# Side-chain changes in a nanobody against a Bacillaceae PepSY domain-containing protein

The PepSY domain-containing protein from Bacillaceae is rich in acidic and polar residues, which are costly to strip of water. A binder must find surface that it can cover closely while leaving charged groups solvated or suitably paired. Here, all structures and effects on binding are computational predictions, not measurements.

Target sequence: MKKTPFMYLTVFTALSLLAACNQDEGPGEMNPNPAPGTVEEDNVEQENETMNSYIRLEDAAQHFNNAFPDASLTSVTYDAQNLHYELDGIDDDSEYELVIHAETEEEINQKTEPLDAEDAGGAEREREAIEIDELIEPTDAVGTAQGEVPGALRSWELEREGNRIYYEVKIEVDQEEHEVTVDAETGEIIEIDRD

Starting nanobody: QLQLVESGGGLVQAGGSMRLSCAASRNIVDFWTGWHRQAPGKQRELVAKIFNSYINYADSVKGRFTISRDNTKNTVYLQMNSLKVEDTAVYYCAATHFLGPEEYWGQGTQVTVSS

Residues are numbered sequentially along each chain, not by an antibody scheme. Each mutant is compared with the parent sequence, meaning the best design up to that point. The first parent is the starting nanobody, which cannot be placed on the target with confidence.

## D30H

Replacing D30 in the binder's CDR1 with histidine is predicted to be harmful. The change exchanges a small acid for a larger, mostly neutral ring. Neither sequence has a reliable binding geometry, so contacts cannot explain the result, and D30 stays.

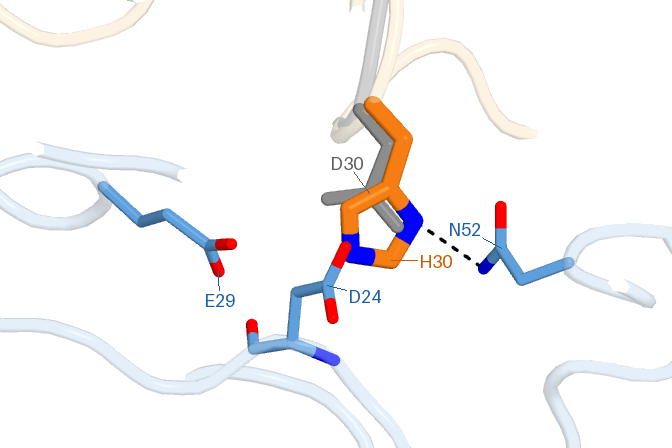
D30H with target D24, E29 and N52, showing the old side chain in gray, the new one in orange and target residues in blue. Here and below, any dashes link polar atoms that lie close in one sampled model; the text follows the consensus of the predictions, so the two can differ.

## P101F

The CDR3 change P101F is disfavored by the calculation. Phenylalanine adds aromatic bulk and removes proline's restraint on the backbone. Either could matter, but with both complexes uncertain the cause remains open. The parent sequence is kept.

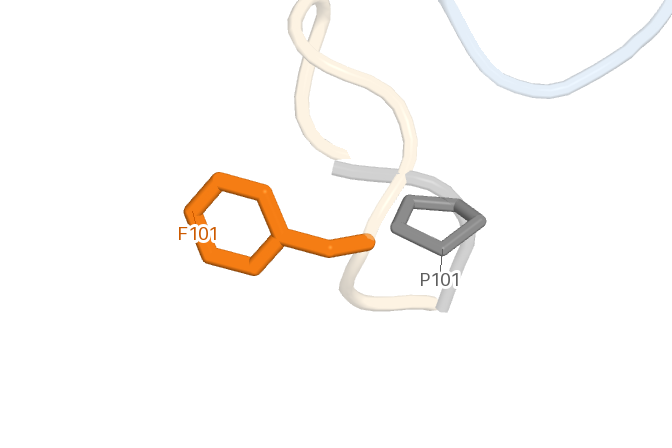
P101F, with no target residue near enough to be drawn.

## W32R

For W32R in CDR1, the predicted effect is negative. A positive charge might seem suited to an acidic target, but it comes here at the cost of a broad aromatic ring. No dependable model shows what either side chain touches, and tryptophan is retained.

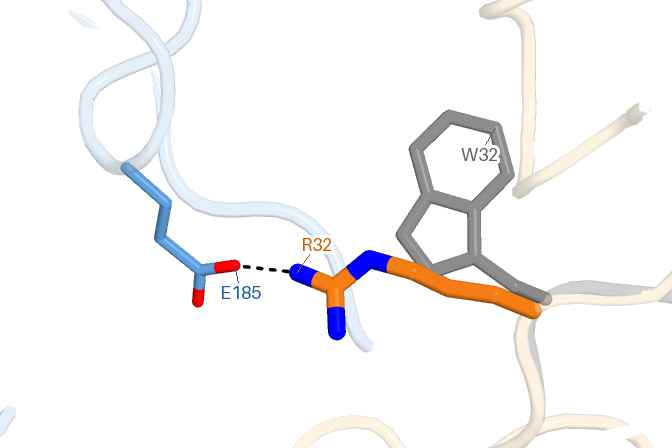
W32R, shown with target E185.

## H97L

The CDR3 mutant H97L is expected to be a weaker binder and is set aside. Leucine is more hydrophobic than histidine but lacks its flat ring and hydrogen-bonding nitrogens. The nanobody's placement remains unresolved, so no particular contact accounts for the loss.

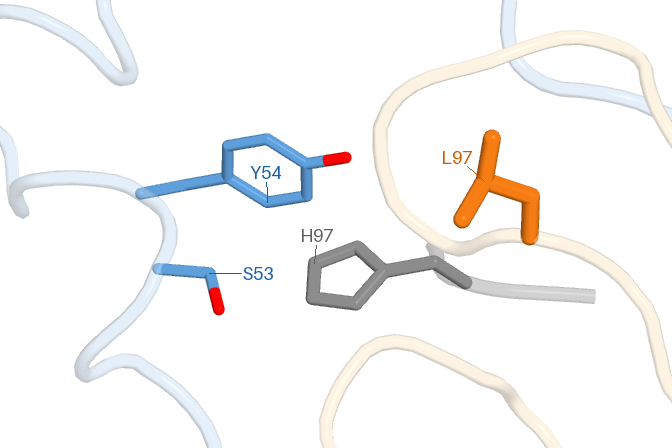
H97L beside target S53 and Y54.

## D30N

Changing binder D30 to asparagine is predicted to be helpful. The nanobody now takes a defined position on the target, although N30 itself makes no consistent contact. Removing a negative charge while keeping the side chain small may ease repulsion from the acidic target in this sequence background. This mutant becomes the parent sequence.

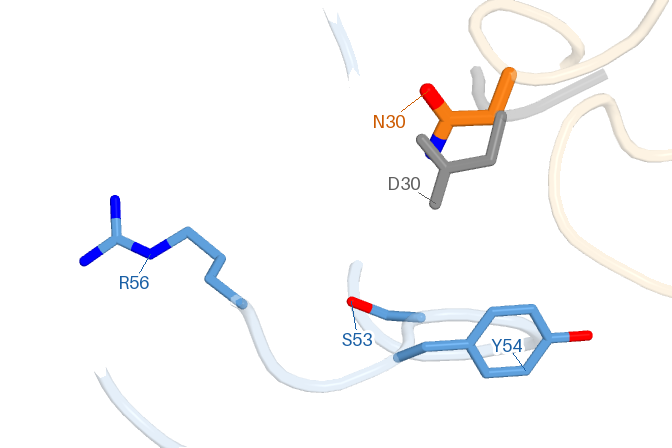
D30N with target S53, Y54 and R56.

## P101L

P101L in CDR3 is strongly disfavored by the calculation. In the parent sequence, proline rests against target L83, whereas the mutant has no well-defined placement. Leucine is also nonpolar, so its greater reach or a shift in loop shape is a plausible cause. Proline stays.

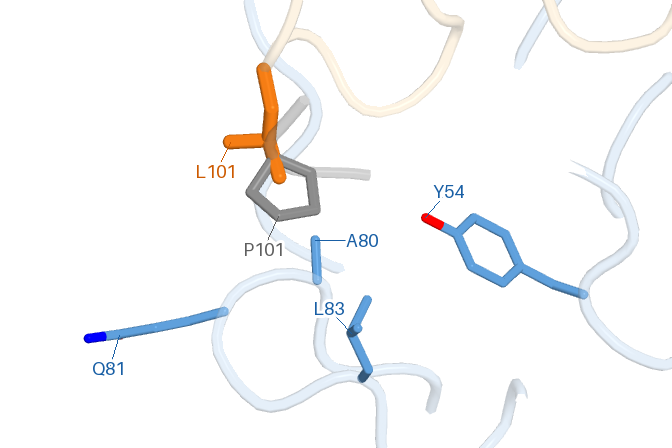
P101L among target Y54, A80, Q81 and L83.

## K49F

The CDR2 change K49F is predicted to be very harmful and is dropped. Binder K49 lies against target P150 and forms a hydrogen bond to its backbone. Phenylalanine cannot donate that bond, and its rigid ring may fit poorly in place of a flexible chain. The mutant no longer yields a reliable complex.

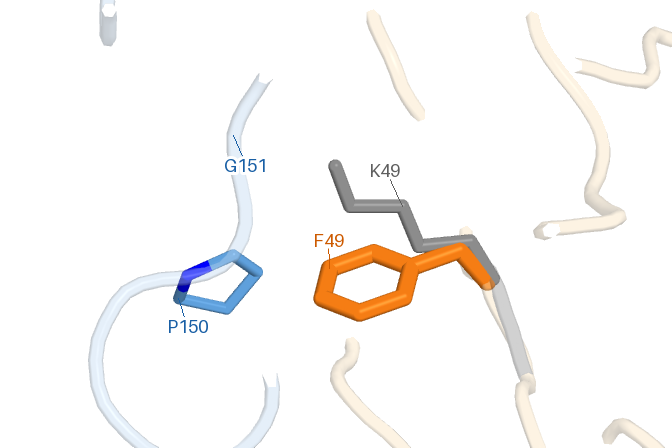
K49F near target P150 and G151.

## H97A

With H97A, the nanobody is expected to be a much weaker binder. Its H97 lies against target N52 and Y54, and trimming it to a methyl group leaves the binding geometry uncertain. Since leucine is also disfavored, histidine's flat shape or polarity probably matters, and it is retained.

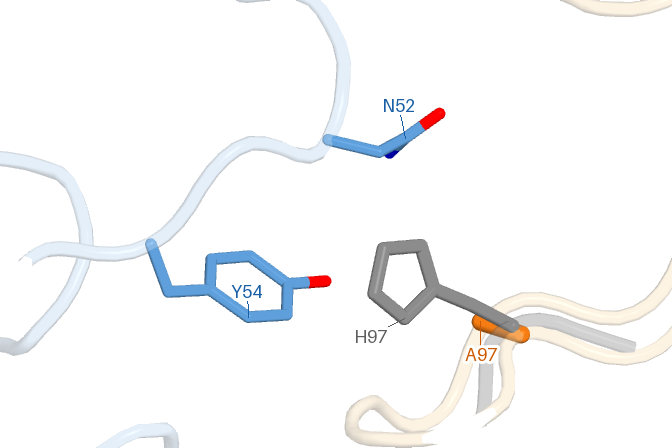
H97A with target N52 and Y54.

## F31Y, W32F and N56Y

Together, F31Y and W32F in CDR1 and N56Y in CDR2 have a large negative predicted effect. In the parent sequence, binder F31 only grazes target N52, and binder N56 touches target P150. Binder W32 covers target Q146 and G147 and forms a hydrogen bond to Q146.

The mutant has no trustworthy placement. Phenylalanine lacks tryptophan's hydrogen-bond donor, which offers one explanation, but either new tyrosine could also be responsible. None of the changes is kept.

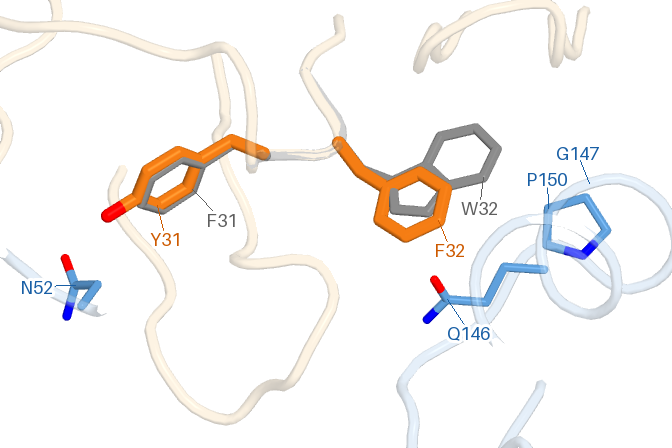
W32F and F31Y with target N52, Q146, G147 and P150.

## F98M, P101A and Y104F

The combined CDR3 changes F98M, P101A and Y104F are favored by the calculation. Binder F98 sits on target T139 and V142, with a hydrogen bond from its backbone to target Q146. M98 keeps that packing and adds target G143, but the hydrogen bond is lost. A101 gives up proline's contact with target L83, and binder position 104 has no persistent contact before or after.

The nanobody also shifts. Its N30 now touches and hydrogen-bonds to target T139, and its F51 meets target G143. Binder K49 and N56 no longer lie against target P150, and binder L99 leaves target V142. Flexible methionine may help the nanobody settle against the target helix, but no single change can be credited. All three enter the parent sequence.

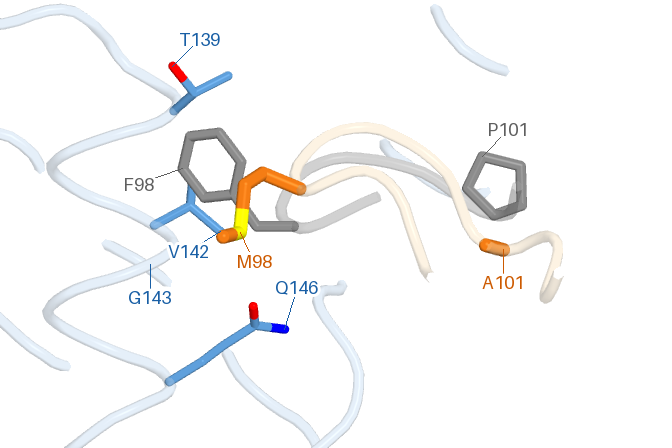
F98M and P101A with target T139, V142, G143 and Q146.

## L99I

L99I in CDR3 is predicted to be highly harmful. Binder L99 nestles against target Y54, Y78 and T139, and its backbone forms a hydrogen bond to Y78. With isoleucine, no clear binding arrangement emerges. The two side chains are the same size, but isoleucine branches closer to the backbone, which may spoil both the fit and the hydrogen bond. Leucine stays.

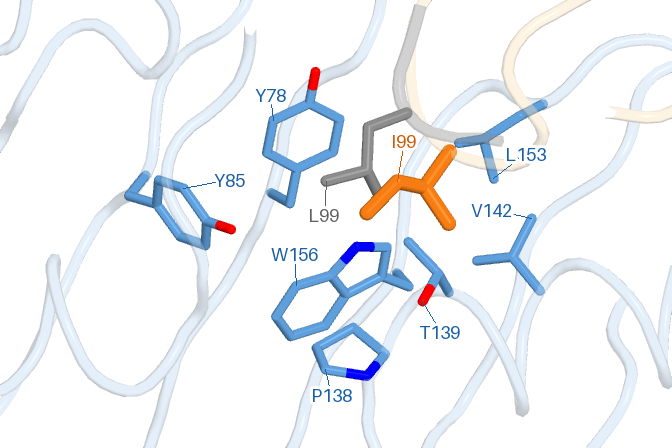
L99I with nearby target residues, including Y78, T139, V142 and W156.

## Y54L

Replacing the binder's own Y54, in CDR2, with leucine is expected to give a far weaker binder. The tyrosine lies along target T144, G147 and E148, while the mutant cannot be positioned reliably. Glycine leaves a shallow patch on a helix, which a flat ring probably covers better than a branched side chain. Tyrosine is kept.

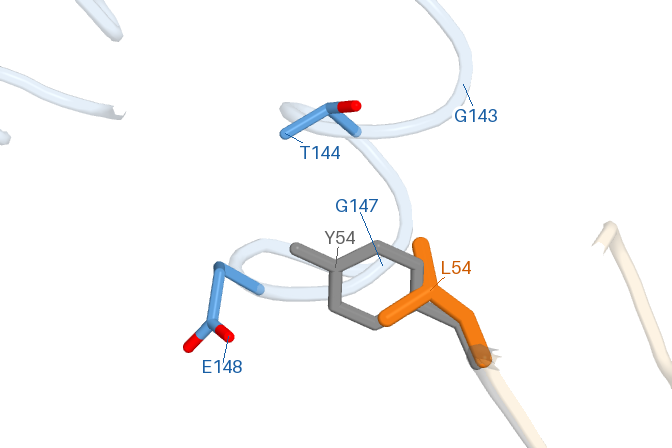
Binder Y54L with target G143, T144, G147 and E148.

## N30D

For N30D, which restores the starting residue in CDR1, the predicted effect is positive. The nanobody shifts, but both side chains touch and hydrogen-bond to target T139, so that contact alone does not explain the gain. Aspartate may benefit from the positive charge of nearby target R56.

The preference is opposite to that seen before the CDR3 changes, suggesting that the value of this charge depends on how the nanobody sits. D30 is carried forward.

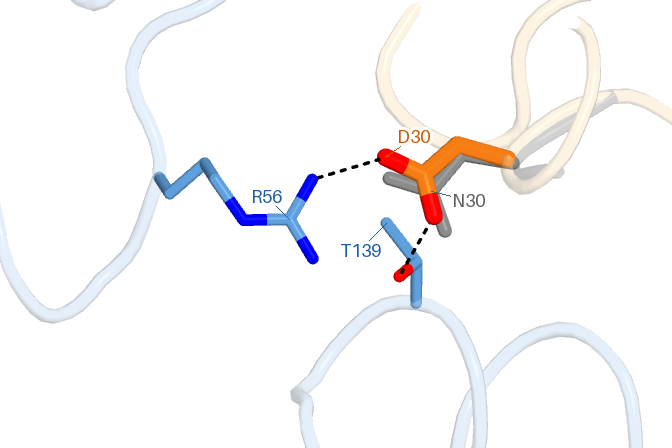
N30D beside target R56 and T139.

## W32Y

The calculation strongly disfavors W32Y in CDR1. Binder W32 still spans target Q146 and G147 and hydrogen-bonds to Q146, whereas the mutant's position is poorly defined. Tyrosine is aromatic and can donate a hydrogen bond, but its smaller ring and differently placed donor probably cannot reproduce this geometry. Tryptophan remains.

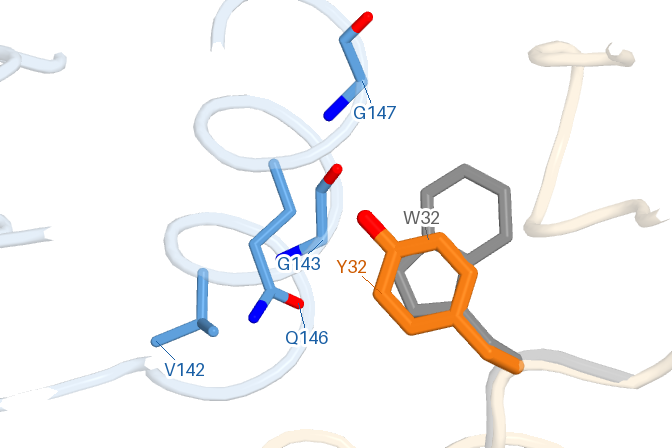
W32Y with target V142, G143, Q146 and G147.

## M98V

The CDR3 mutant M98V is expected to be a stronger binder and is adopted. Valine keeps methionine's packing against target T139 and V142 but lacks the contact with G143, and the nanobody shifts again. The contacts do not explain the gain directly. A compact side chain may fit more easily and give up less freedom of motion on binding.

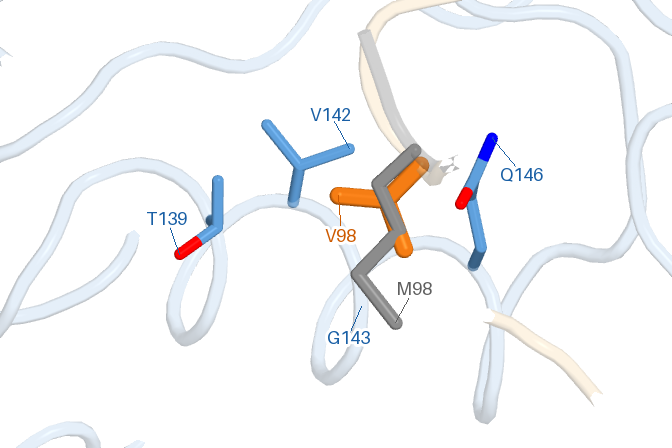
M98V with target T139, V142, G143 and Q146.

## The resulting design: F98V, P101A and Y104F

The best design overall differs from the start by F98V, P101A and Y104F. It is expected to be a much stronger binder than the starting nanobody, although its interface is modelled with only moderate confidence.

Final sequence: QLQLVESGGGLVQAGGSMRLSCAASRNIVDFWTGWHRQAPGKQRELVAKIFNSYINYADSVKGRFTISRDNTKNTVYLQMNSLKVEDTAVYYCAATHVLGAEEFWGQGTQVTVSS

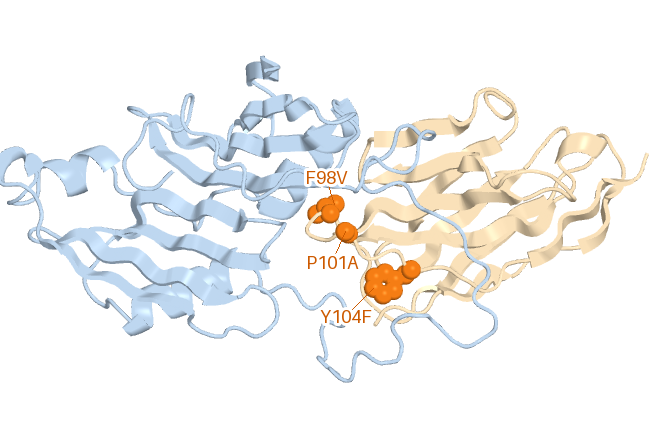
The whole final complex, with the target in pale blue, the binder in pale orange and the side chains changed by F98V, P101A and Y104F as orange spheres.

## What this target wants from a binder

The predictions favor aromatic cover for the target helix from T139 to E148. Binder W32 lies over target Q146 and G147 and hydrogen-bonds to Q146, while binder Y54 covers target T144, G147 and E148. Binder F51 meets target D140 and G143, although no mutant tests it.

In CDR3, they favor histidine at 97 against target Y54, a compact nonpolar valine at 98 against target T139 and V142, and leucine at 99 against target Y54, Y78 and T139. Alanine at 101 touches target L18 in the final model, but its contribution, like that of binder F104, is not isolated. With the altered CDR3, aspartate is preferred at binder position 30. In the final model it hydrogen-bonds to target T139 and forms a salt bridge with target R56, despite the like charge of nearby target D140.

On the binder, the predictions argue against replacing W32, even with another aromatic residue, and against removing the rings of Y54 or H97 or moving the branch point of L99. In the backgrounds tested, they also disfavor histidine at 30, phenylalanine at 49 and bulky side chains at 101. Side-chain shape appears to matter more at this site than added hydrophobicity.